# Fitting a nanobody to ubiquitin-related modifier 1

How does a binder cover a surface where oily side chains lie beside charged ones? Burying hydrocarbon is generally favorable, but stripping water from a charge is costly unless a partner compensates. This site on the ubiquitin-related modifier 1 homolog from Heterotrichida poses that problem, mixing leucines and isoleucines with acidic residues and a glycine-tipped tail.

Target sequence: MIQVFVDFSGGLEDLFGRQKELQLNIEEMSLRQLVFHLKDKHLQMKPELFVTGDGLRPGIIVLVNDTDWELIGKDLYQVQGQDRISFISTLHGG

Starting nanobody: QVKLQESGGGLVQPGGSLRLSCASSVPISSFVIMGWYRQAPGKQRELVAGINSRGRAPYADSVKGRFTISRDDAKNTVFLQMNSLTTEDTAVYYCNALLRVGDDYYLYWGQGTQVTVSS

Here is the predicted structure of the unmutated complex.
């Protein structure tokens, strides 16, 4: 079991019962597995706004310890103990 | 209105270097993260380097060791130093930045600067 911290921003917290942050104790898993763990165990409503098709809804920003997941392997990143993982929905700024 | 403006692109021979700049109309200390993306014709845009407010700078495998992202908060500018360029680096390069205002996040993009690596 590893401990990780997950936070939601930009309105995504509404899908998780208005919880902005979760502290999780989970088995070792990839980020893809974590996304589906969150969907299956923690998501309260409107699953199509979090996952679509075979993965995370396009347009959600994922940061792992303030690093964009695209630079560390995306879905295939192996989650580490004490990781802070942020899911952020954005508004277009201009 | 936040505006990002890239500059420094151009034509360079293989093995050469370029330094790109991304100037912000607001303090870059305001951004959660900034990044450089590139898009070659017919390809998807890809993230090549990021930098957070503390200066942590991860890179895509394709550019590690050749590109260096840096920030100068006093000039409100982020840079991409590009060394040992090859034709595979030819693309339009975009900077972006993620701004947090309260509970909302805004993503801003520059207009892009062309980099062409050719003999």
């Amino acid at each position: 079991m590893i401990q990780v911290f997950v936070d939601f921003s930009g309105g995504l917290e509404d899908l998780f019962g208005r919880q902005k942050e979760l502290q999780l104790n989970i088995e070792e898993m990839s980020l893809r597995q974590l996304v589906f763990h969150l969907k299956d165990k923690h998501l309260q409503m409107k699953p199509e706004l979090f996952v679509t098709g075979d993965g995370l809804r396009p347009g959600i920003i994922v940061l792992v310890n303030d690093t964009d997941w695209e630079l560390i392997g995306k879905d295939l990143y192996q989650v580490q103990g004490q990781d802070r993982i942020s899911f952020i929905s954005t508004l277009h700024g201009g | 209105q936040v505006k990002l403006q890239e500059s420094g692109g151009g034509l360079v021979q293989p093995g050469g270097s370029l330094r790109l700049s991304c100037a912000s109309s607001v303090p870059i200390s305001s951004f959660v993260i900034m990044g450089w993306y590139r898009q070659a014709p017919g390809k998807q845009r890809e993230l090549v380097a990021g930098i957070n407010s503390r200066g942590r700078a991860p890179y895509a495998d394709s550019v590690k060791g050749r590109f260096t992202i840096s920030r100068d908060d006093a000039k409100n500018t982020v840079f991409l130093q590009m060394n040992s360029l090859t034709t595979e680096d030819t693309a339009v390069y975009y900077c972006n930045a993620l701004l947090r205002v309260g509970d909302d996040y805004y993503l801003y993009w520059g207009q892009g600067t062309q980099v062409t690596v050719s003999s």

All structures and outcomes here are computed predictions, untested by experiment. Residues are numbered sequentially along each chain, without an antibody numbering scheme. Each design mutates the running best, initially the starting nanobody, and is compared with it.

## The CDR loops, the sheet and the acidic patch

In the binder's CDR3, Y105 rests against target S9, I88 and T90 and shares a backbone hydrogen bond with target L91. What does Y105V do?

Prediction: Affinity is expected to fall sharply. Valine keeps only the contact with target I88, and binder residues 106 to 108 lose contacts with the tail, although binder D103 gains packing on target K20. The large ring probably helps seat this whole stretch.

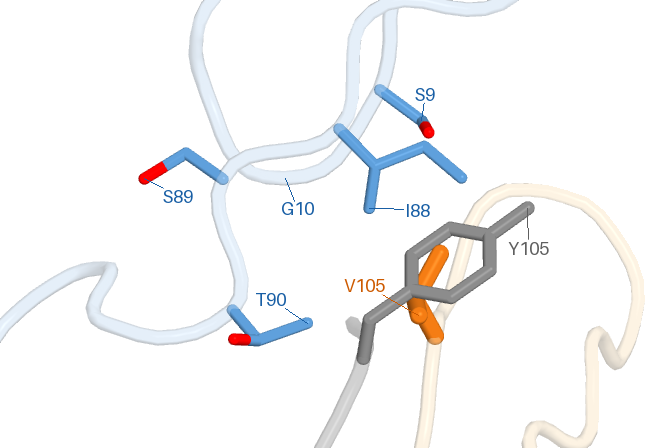
Y105V near target S9, I88 and T90, with the old side chain in gray, the new in orange and target residues in blue. Dashes in these pictures mark polar contacts in a single prediction; the discussion ignores those that don't recur across predictions.

Binder G50 and Y59, in CDR2, only graze target L71. How does the pair G50D and Y59D fare?

Prediction: This is a far poorer predicted binder, with no reliable placement on the target. Adding two carboxylates near target D68 may cause repulsion, but their effects cannot be separated.

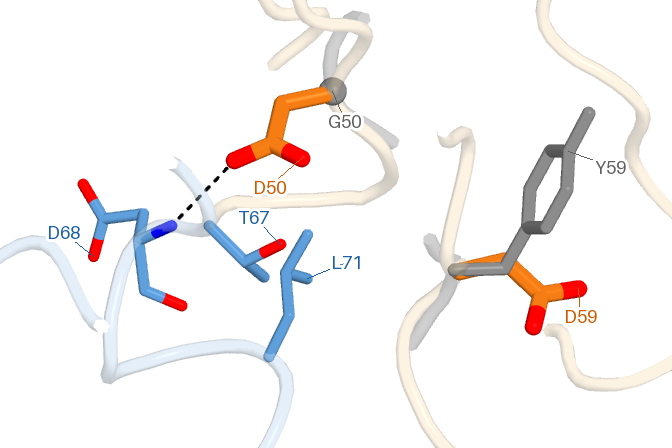
G50D and Y59D with target T67, D68 and L71.

Binder I33, in CDR1, brushes target L63, D66 and D68, while binder R54, in CDR2, has no consistent partner. What follows from I33F with R54K?

Prediction: The pair is predicted to diminish binding. F33 lies against target D68, and K54 just reaches target D66. Hydrogen bonds from binder R56 to target T67 and binder L107 to target G93 disappear. A nonpolar ring may be a poor neighbor for a carboxylate, though either mutation could be responsible.

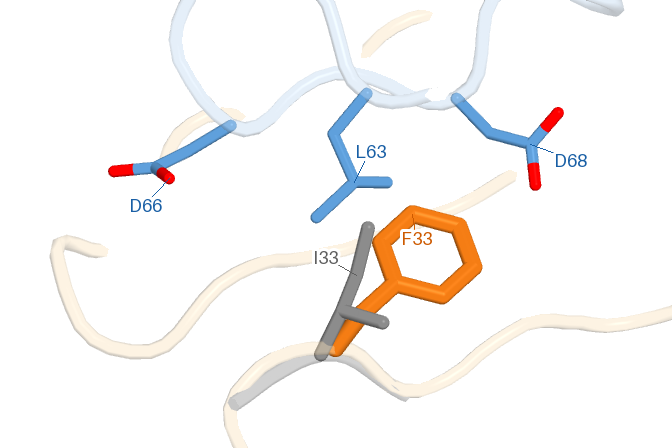
I33F beside target L63, D66 and D68.

Binder Y105 covers target S9, I88 and T90, and its neighbor Y106 leans on target L91. What happens with Y105R and Y106W together?

Prediction: Modelled affinity falls steeply, and no bound arrangement emerges with confidence. Arginine may resist burial beside target I88, or tryptophan may fit badly by the tail. The starting nanobody remains the running best.

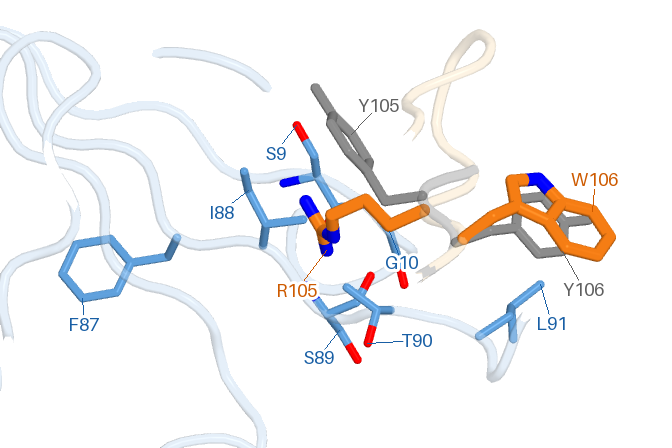
Y105R and Y106W, laid onto the earlier design's pose, near target S9, I88, T90 and L91.

Binder I33 sits at the edge of target L63, D66 and D68, and P58 in the binder's CDR2 contacts target T67 and L71. What about I33R with P58A?

Prediction: The pair is predicted to boost binding, and both mutations are carried forward. R33 forms a salt bridge with target D68. A58 retains target L71, while binder R56 loses its hydrogen bond to target T67. Pairing the acid with a positive charge is a plausible source of the gain, but P58A may contribute too.

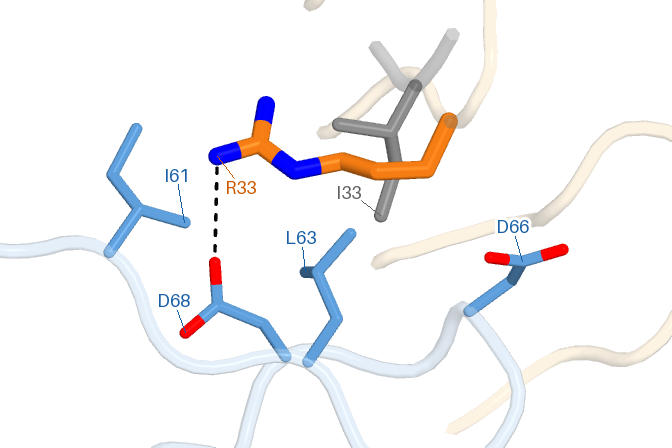
I33R among target I61, L63, D66 and D68.

## CDR3 and its neighbors along the tail and sheet

Binder Y106 lies against L91 in the target's tail. Does Y106H make a difference?

Prediction: Computed affinity holds about level, and tyrosine stays. H106 finds no lasting contact, and target L91 also loses its packing with binder D104 and its backbone bond with binder Y105. The contacts do not explain why these losses cost so little.

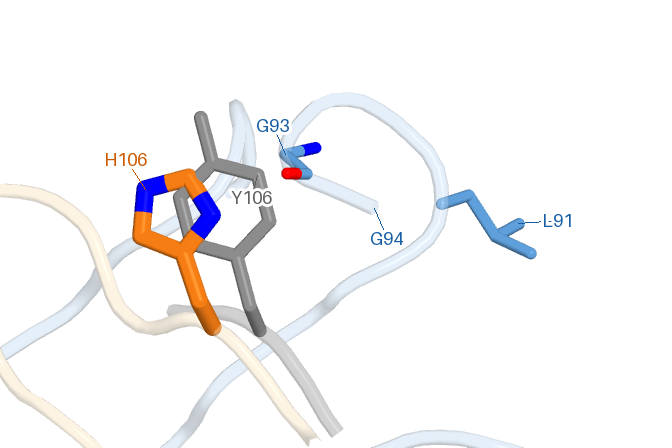
Y106H with target L91, G93 and G94.

Binder V32, in CDR1, touches target D66, while binder D103 forms a salt bridge with target K20. How do V32F and D103S play out?

Prediction: The design is a poorer predicted binder. F32 meets target L63 instead, S103 trades the salt bridge for a backbone hydrogen bond with target G10, and binder L107 loses contact with target I61. The cost could come from added bulk, lost charge or both.

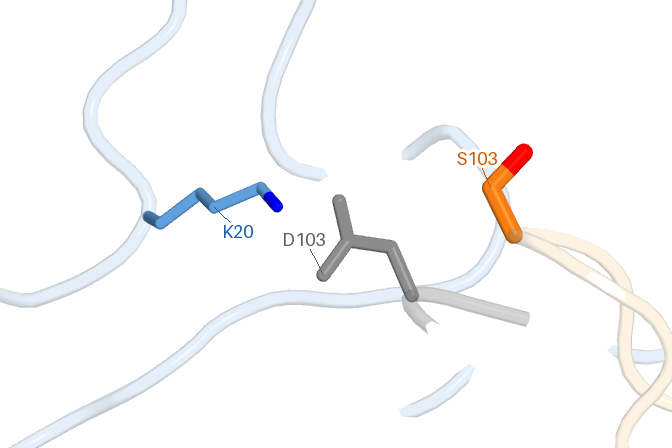
D103S next to target K20.

In the running best, binder L107 nestles against target I61 and T90. What is the effect of L107M?

Prediction: Affinity is predicted to rise, so M107 joins the running best. Methionine contacts target I61, and binder R33 gains packing against target D68. A flexible, unbranched side chain may let the interface settle more comfortably, though the local contacts alone do not explain the gain.

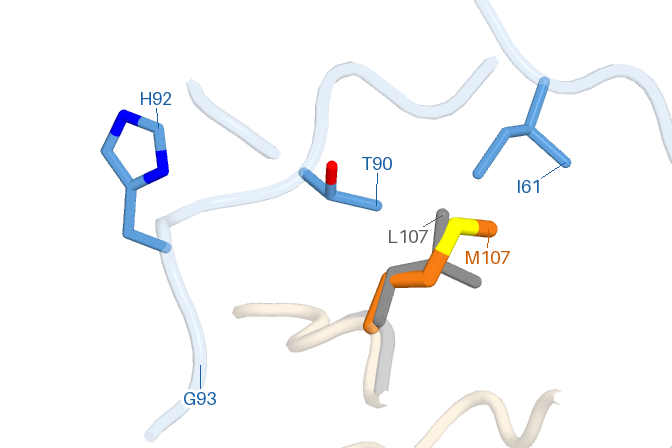
L107M near target I61, T90, H92 and G93.

Binder L98, in CDR3, skims target L63, I88 and T90, and binder R54 still lacks a regular partner. Where do R54K and L98F lead?

Prediction: Together they are predicted to diminish binding greatly. F98 reaches target I61, K54 stays unengaged, and binder R33 loses its packing on target D68. The ring may crowd the interface, but R54K has now appeared in two poorer designs and cannot be cleared.

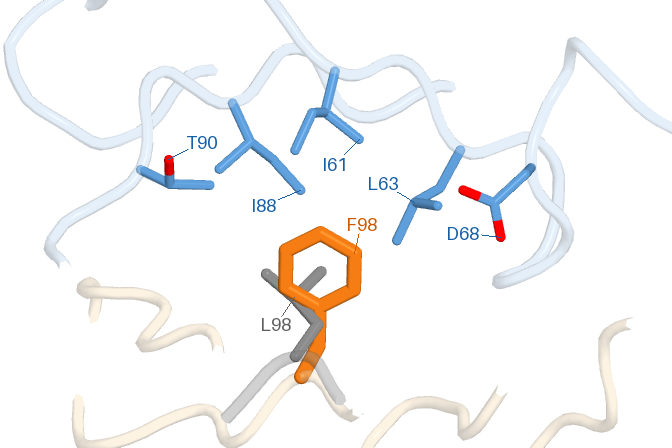
L98F among target I61, L63, D68, I88 and T90.

Binder V32 sits against target D66, and binder Y108 against target G93. Suppose both become lysine, as V32K and Y108K: what then?

Prediction: Little change in binding is expected, and neither mutation is kept. K32 forms a salt bridge with target D66 and touches target L63, while K108 lets go of the tail. Binder L98 gains target I61, but binder R33 and D103 lose packing on their charged partners. Gains and losses may cancel.

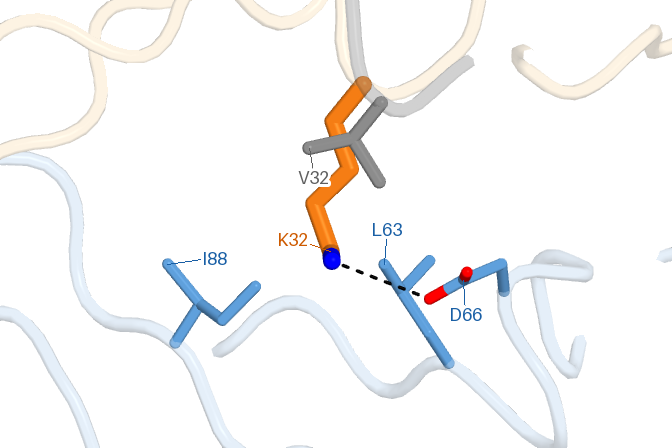
V32K with target L63, D66 and I88.

## Polar contacts and the face of the sheet

Binder R54 makes no persistent contact with the target. What does R54V do on its own?

Prediction: This is a comparable predicted binder, and the running best is unchanged. Valine finds no partner either. The position appears tolerant, which suggests, without proving it, that I33F and L98F account for the losses seen alongside R54K.

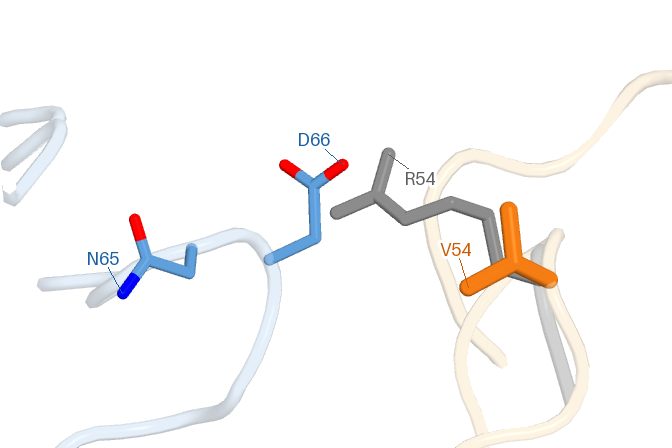
R54V with target N65 and D66.

Binder D103 both lies against target K20 and pairs with its charge. How does the neutral replacement D103Q compare?

Prediction: Modelled affinity stays much the same, so aspartate remains. Glutamine keeps the packing on target K20 without the salt bridge. That charge pair seems dispensable, perhaps because water competes well for both partners.

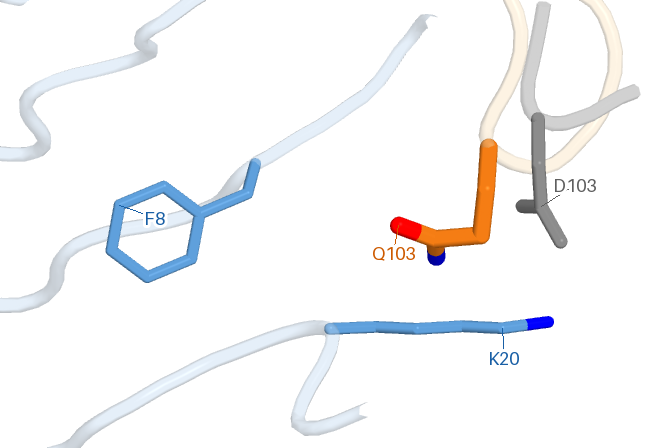
D103Q near target F8 and K20.

In CDR2, binder N52 hydrogen-bonds to the backbone of target N65 and rests on target D66. What comes of N52K?

Prediction: A large fall in affinity is predicted. Lysine keeps both contacts but forms no salt bridge, and binder R33 loses its packing on target D68. These modest changes do not explain so large a drop. Possibly the space suits a short, neutral amide better than a long, charged chain.

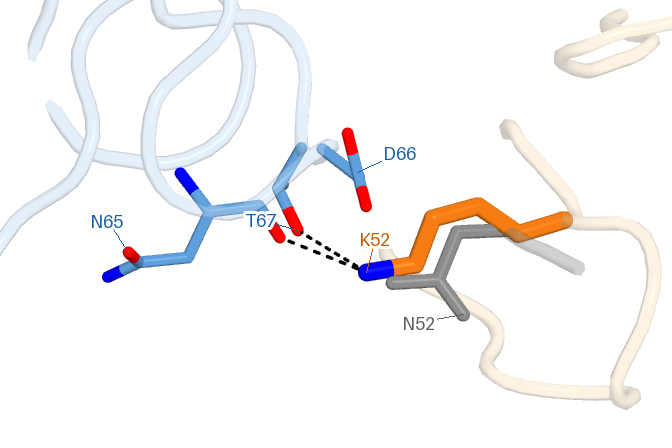
N52K beside target N65, D66 and T67.

Binder Y105 now contacts target S9 and I88, with its backbone bonded to target L91. How is Y105W received?

Prediction: Binding is predicted to be about equal, and tyrosine is retained. Tryptophan covers target S9, L63 and I88 and hydrogen-bonds to that serine, though the backbone bond is gone. Set beside the valine and arginine designs, this suggests that a broad aromatic face is what matters.

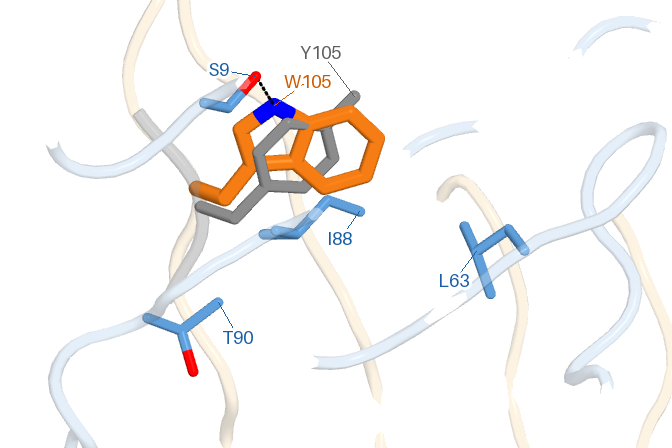
Y105W with target S9, L63, I88 and T90.

## CDR1 and CDR2 at the acidic loop and helix

Binder V32 presents a purely nonpolar side chain to target D66. What does V32T change?

Prediction: The result is a better predicted binder and becomes the running best. T32 still lies against target D66. Threonine has nearly the shape of valine, with a hydroxyl replacing one methyl, so it probably suits the acid's polar surroundings better. No new hydrogen bond appears to confirm that explanation.

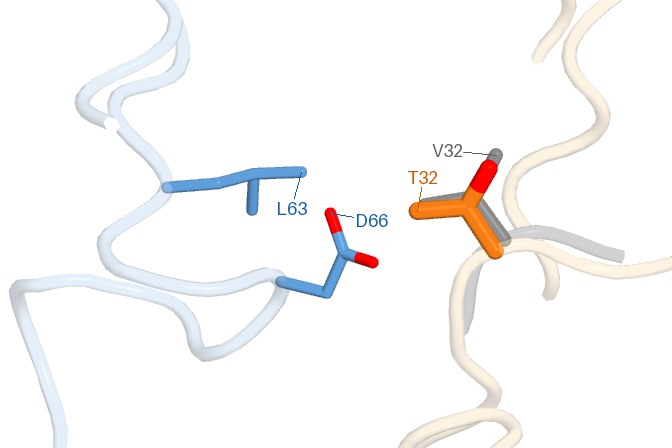
V32T near target L63 and D66.

Binder R33 holds a salt bridge with target D68. What happens with R33N?

Prediction: The mutation is expected to diminish binding, and arginine stays. Asparagine hydrogen-bonds to the backbone of target D66 instead, and binder M107 loses a contact with target T90 that it makes in the running best. This single change supports the idea that arginine's reach and charge are useful here.

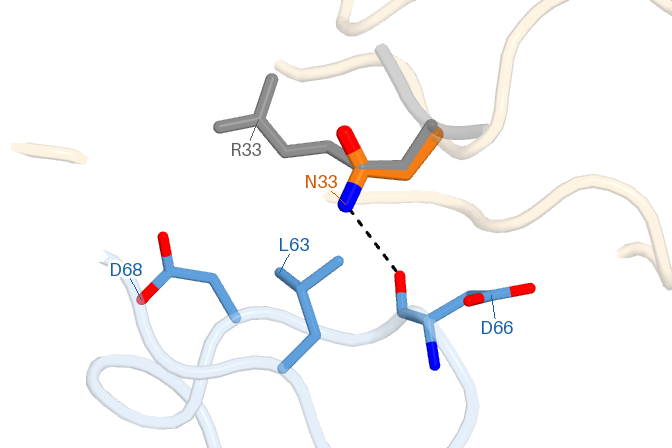
R33N beside target L63, D66 and D68.

Binder Y59 makes only glancing contact with target L71. Does removing its hydroxyl, through Y59F, matter?

Prediction: Computed affinity is essentially unchanged, and the mutation is not kept. Phenylalanine meets target L71 just as lightly, so the hydroxyl seems to add little.

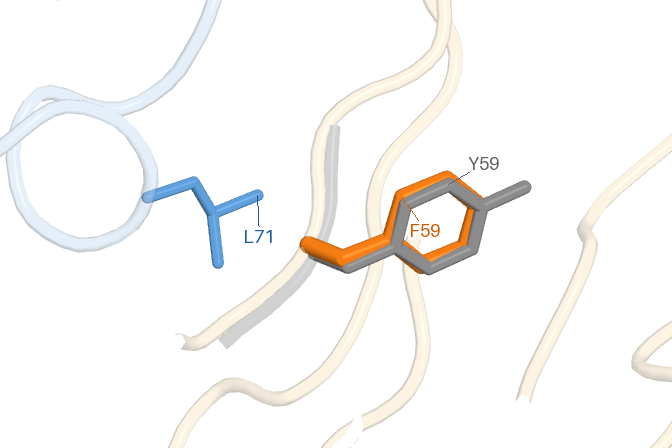
Y59F with target L71.

## The whole interface

The best design overall carries V32T, I33R, P58A and L107M. It is a far better predicted binder than the starting nanobody, and its interface is modelled with confidence.

Final nanobody: QVKLQESGGGLVQPGGSLRLSCASSVPISSFTRMGWYRQAPGKQRELVAGINSRGRAAYADSVKGRFTISRDDAKNTVFLQMNSLTTEDTAVYYCNALLRVGDDYYMYWGQGTQVTVSS

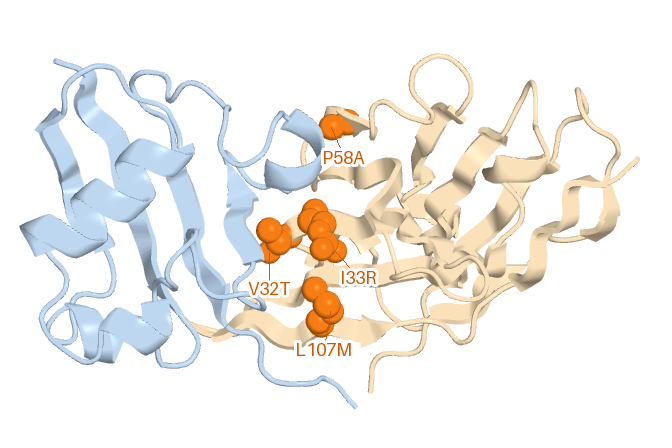
The final complex, with the target in pale blue, the binder in pale orange and side chains that differ from the start as orange spheres.

What does this target want from a binder? Along its acidic loop, the predictions favor polar side chains matched to each position: arginine at binder 33 to pair with target D68, threonine at binder 32 against target D66, and asparagine at binder 52 to bond with the backbone of target N65. Nearby, the binder's framework L47 and CDR2 A58 offer nonpolar surface to target L71, although alanine's own contribution is never isolated.

Across the sheet and tail, the predictions favor a large aromatic, tyrosine or tryptophan, at binder 105 over target S9 and I88, and methionine at binder 107 against target I61 and T90. In the final design, both positions also make backbone hydrogen bonds with target L91. Binder positions 54, 59, 103 and 106 each tolerate at least one substitution.

The clearest changes to avoid are shrinking binder 105 to valine and placing lysine at binder 52, while asparagine at binder 33 carries a smaller predicted cost. Acids at binder 50 and 59, and phenylalanine at binder 32, 33 or 98, are also suspect, though they appear only in paired mutations. Even against an acidic patch, the predictions favor positive charge only at particular positions.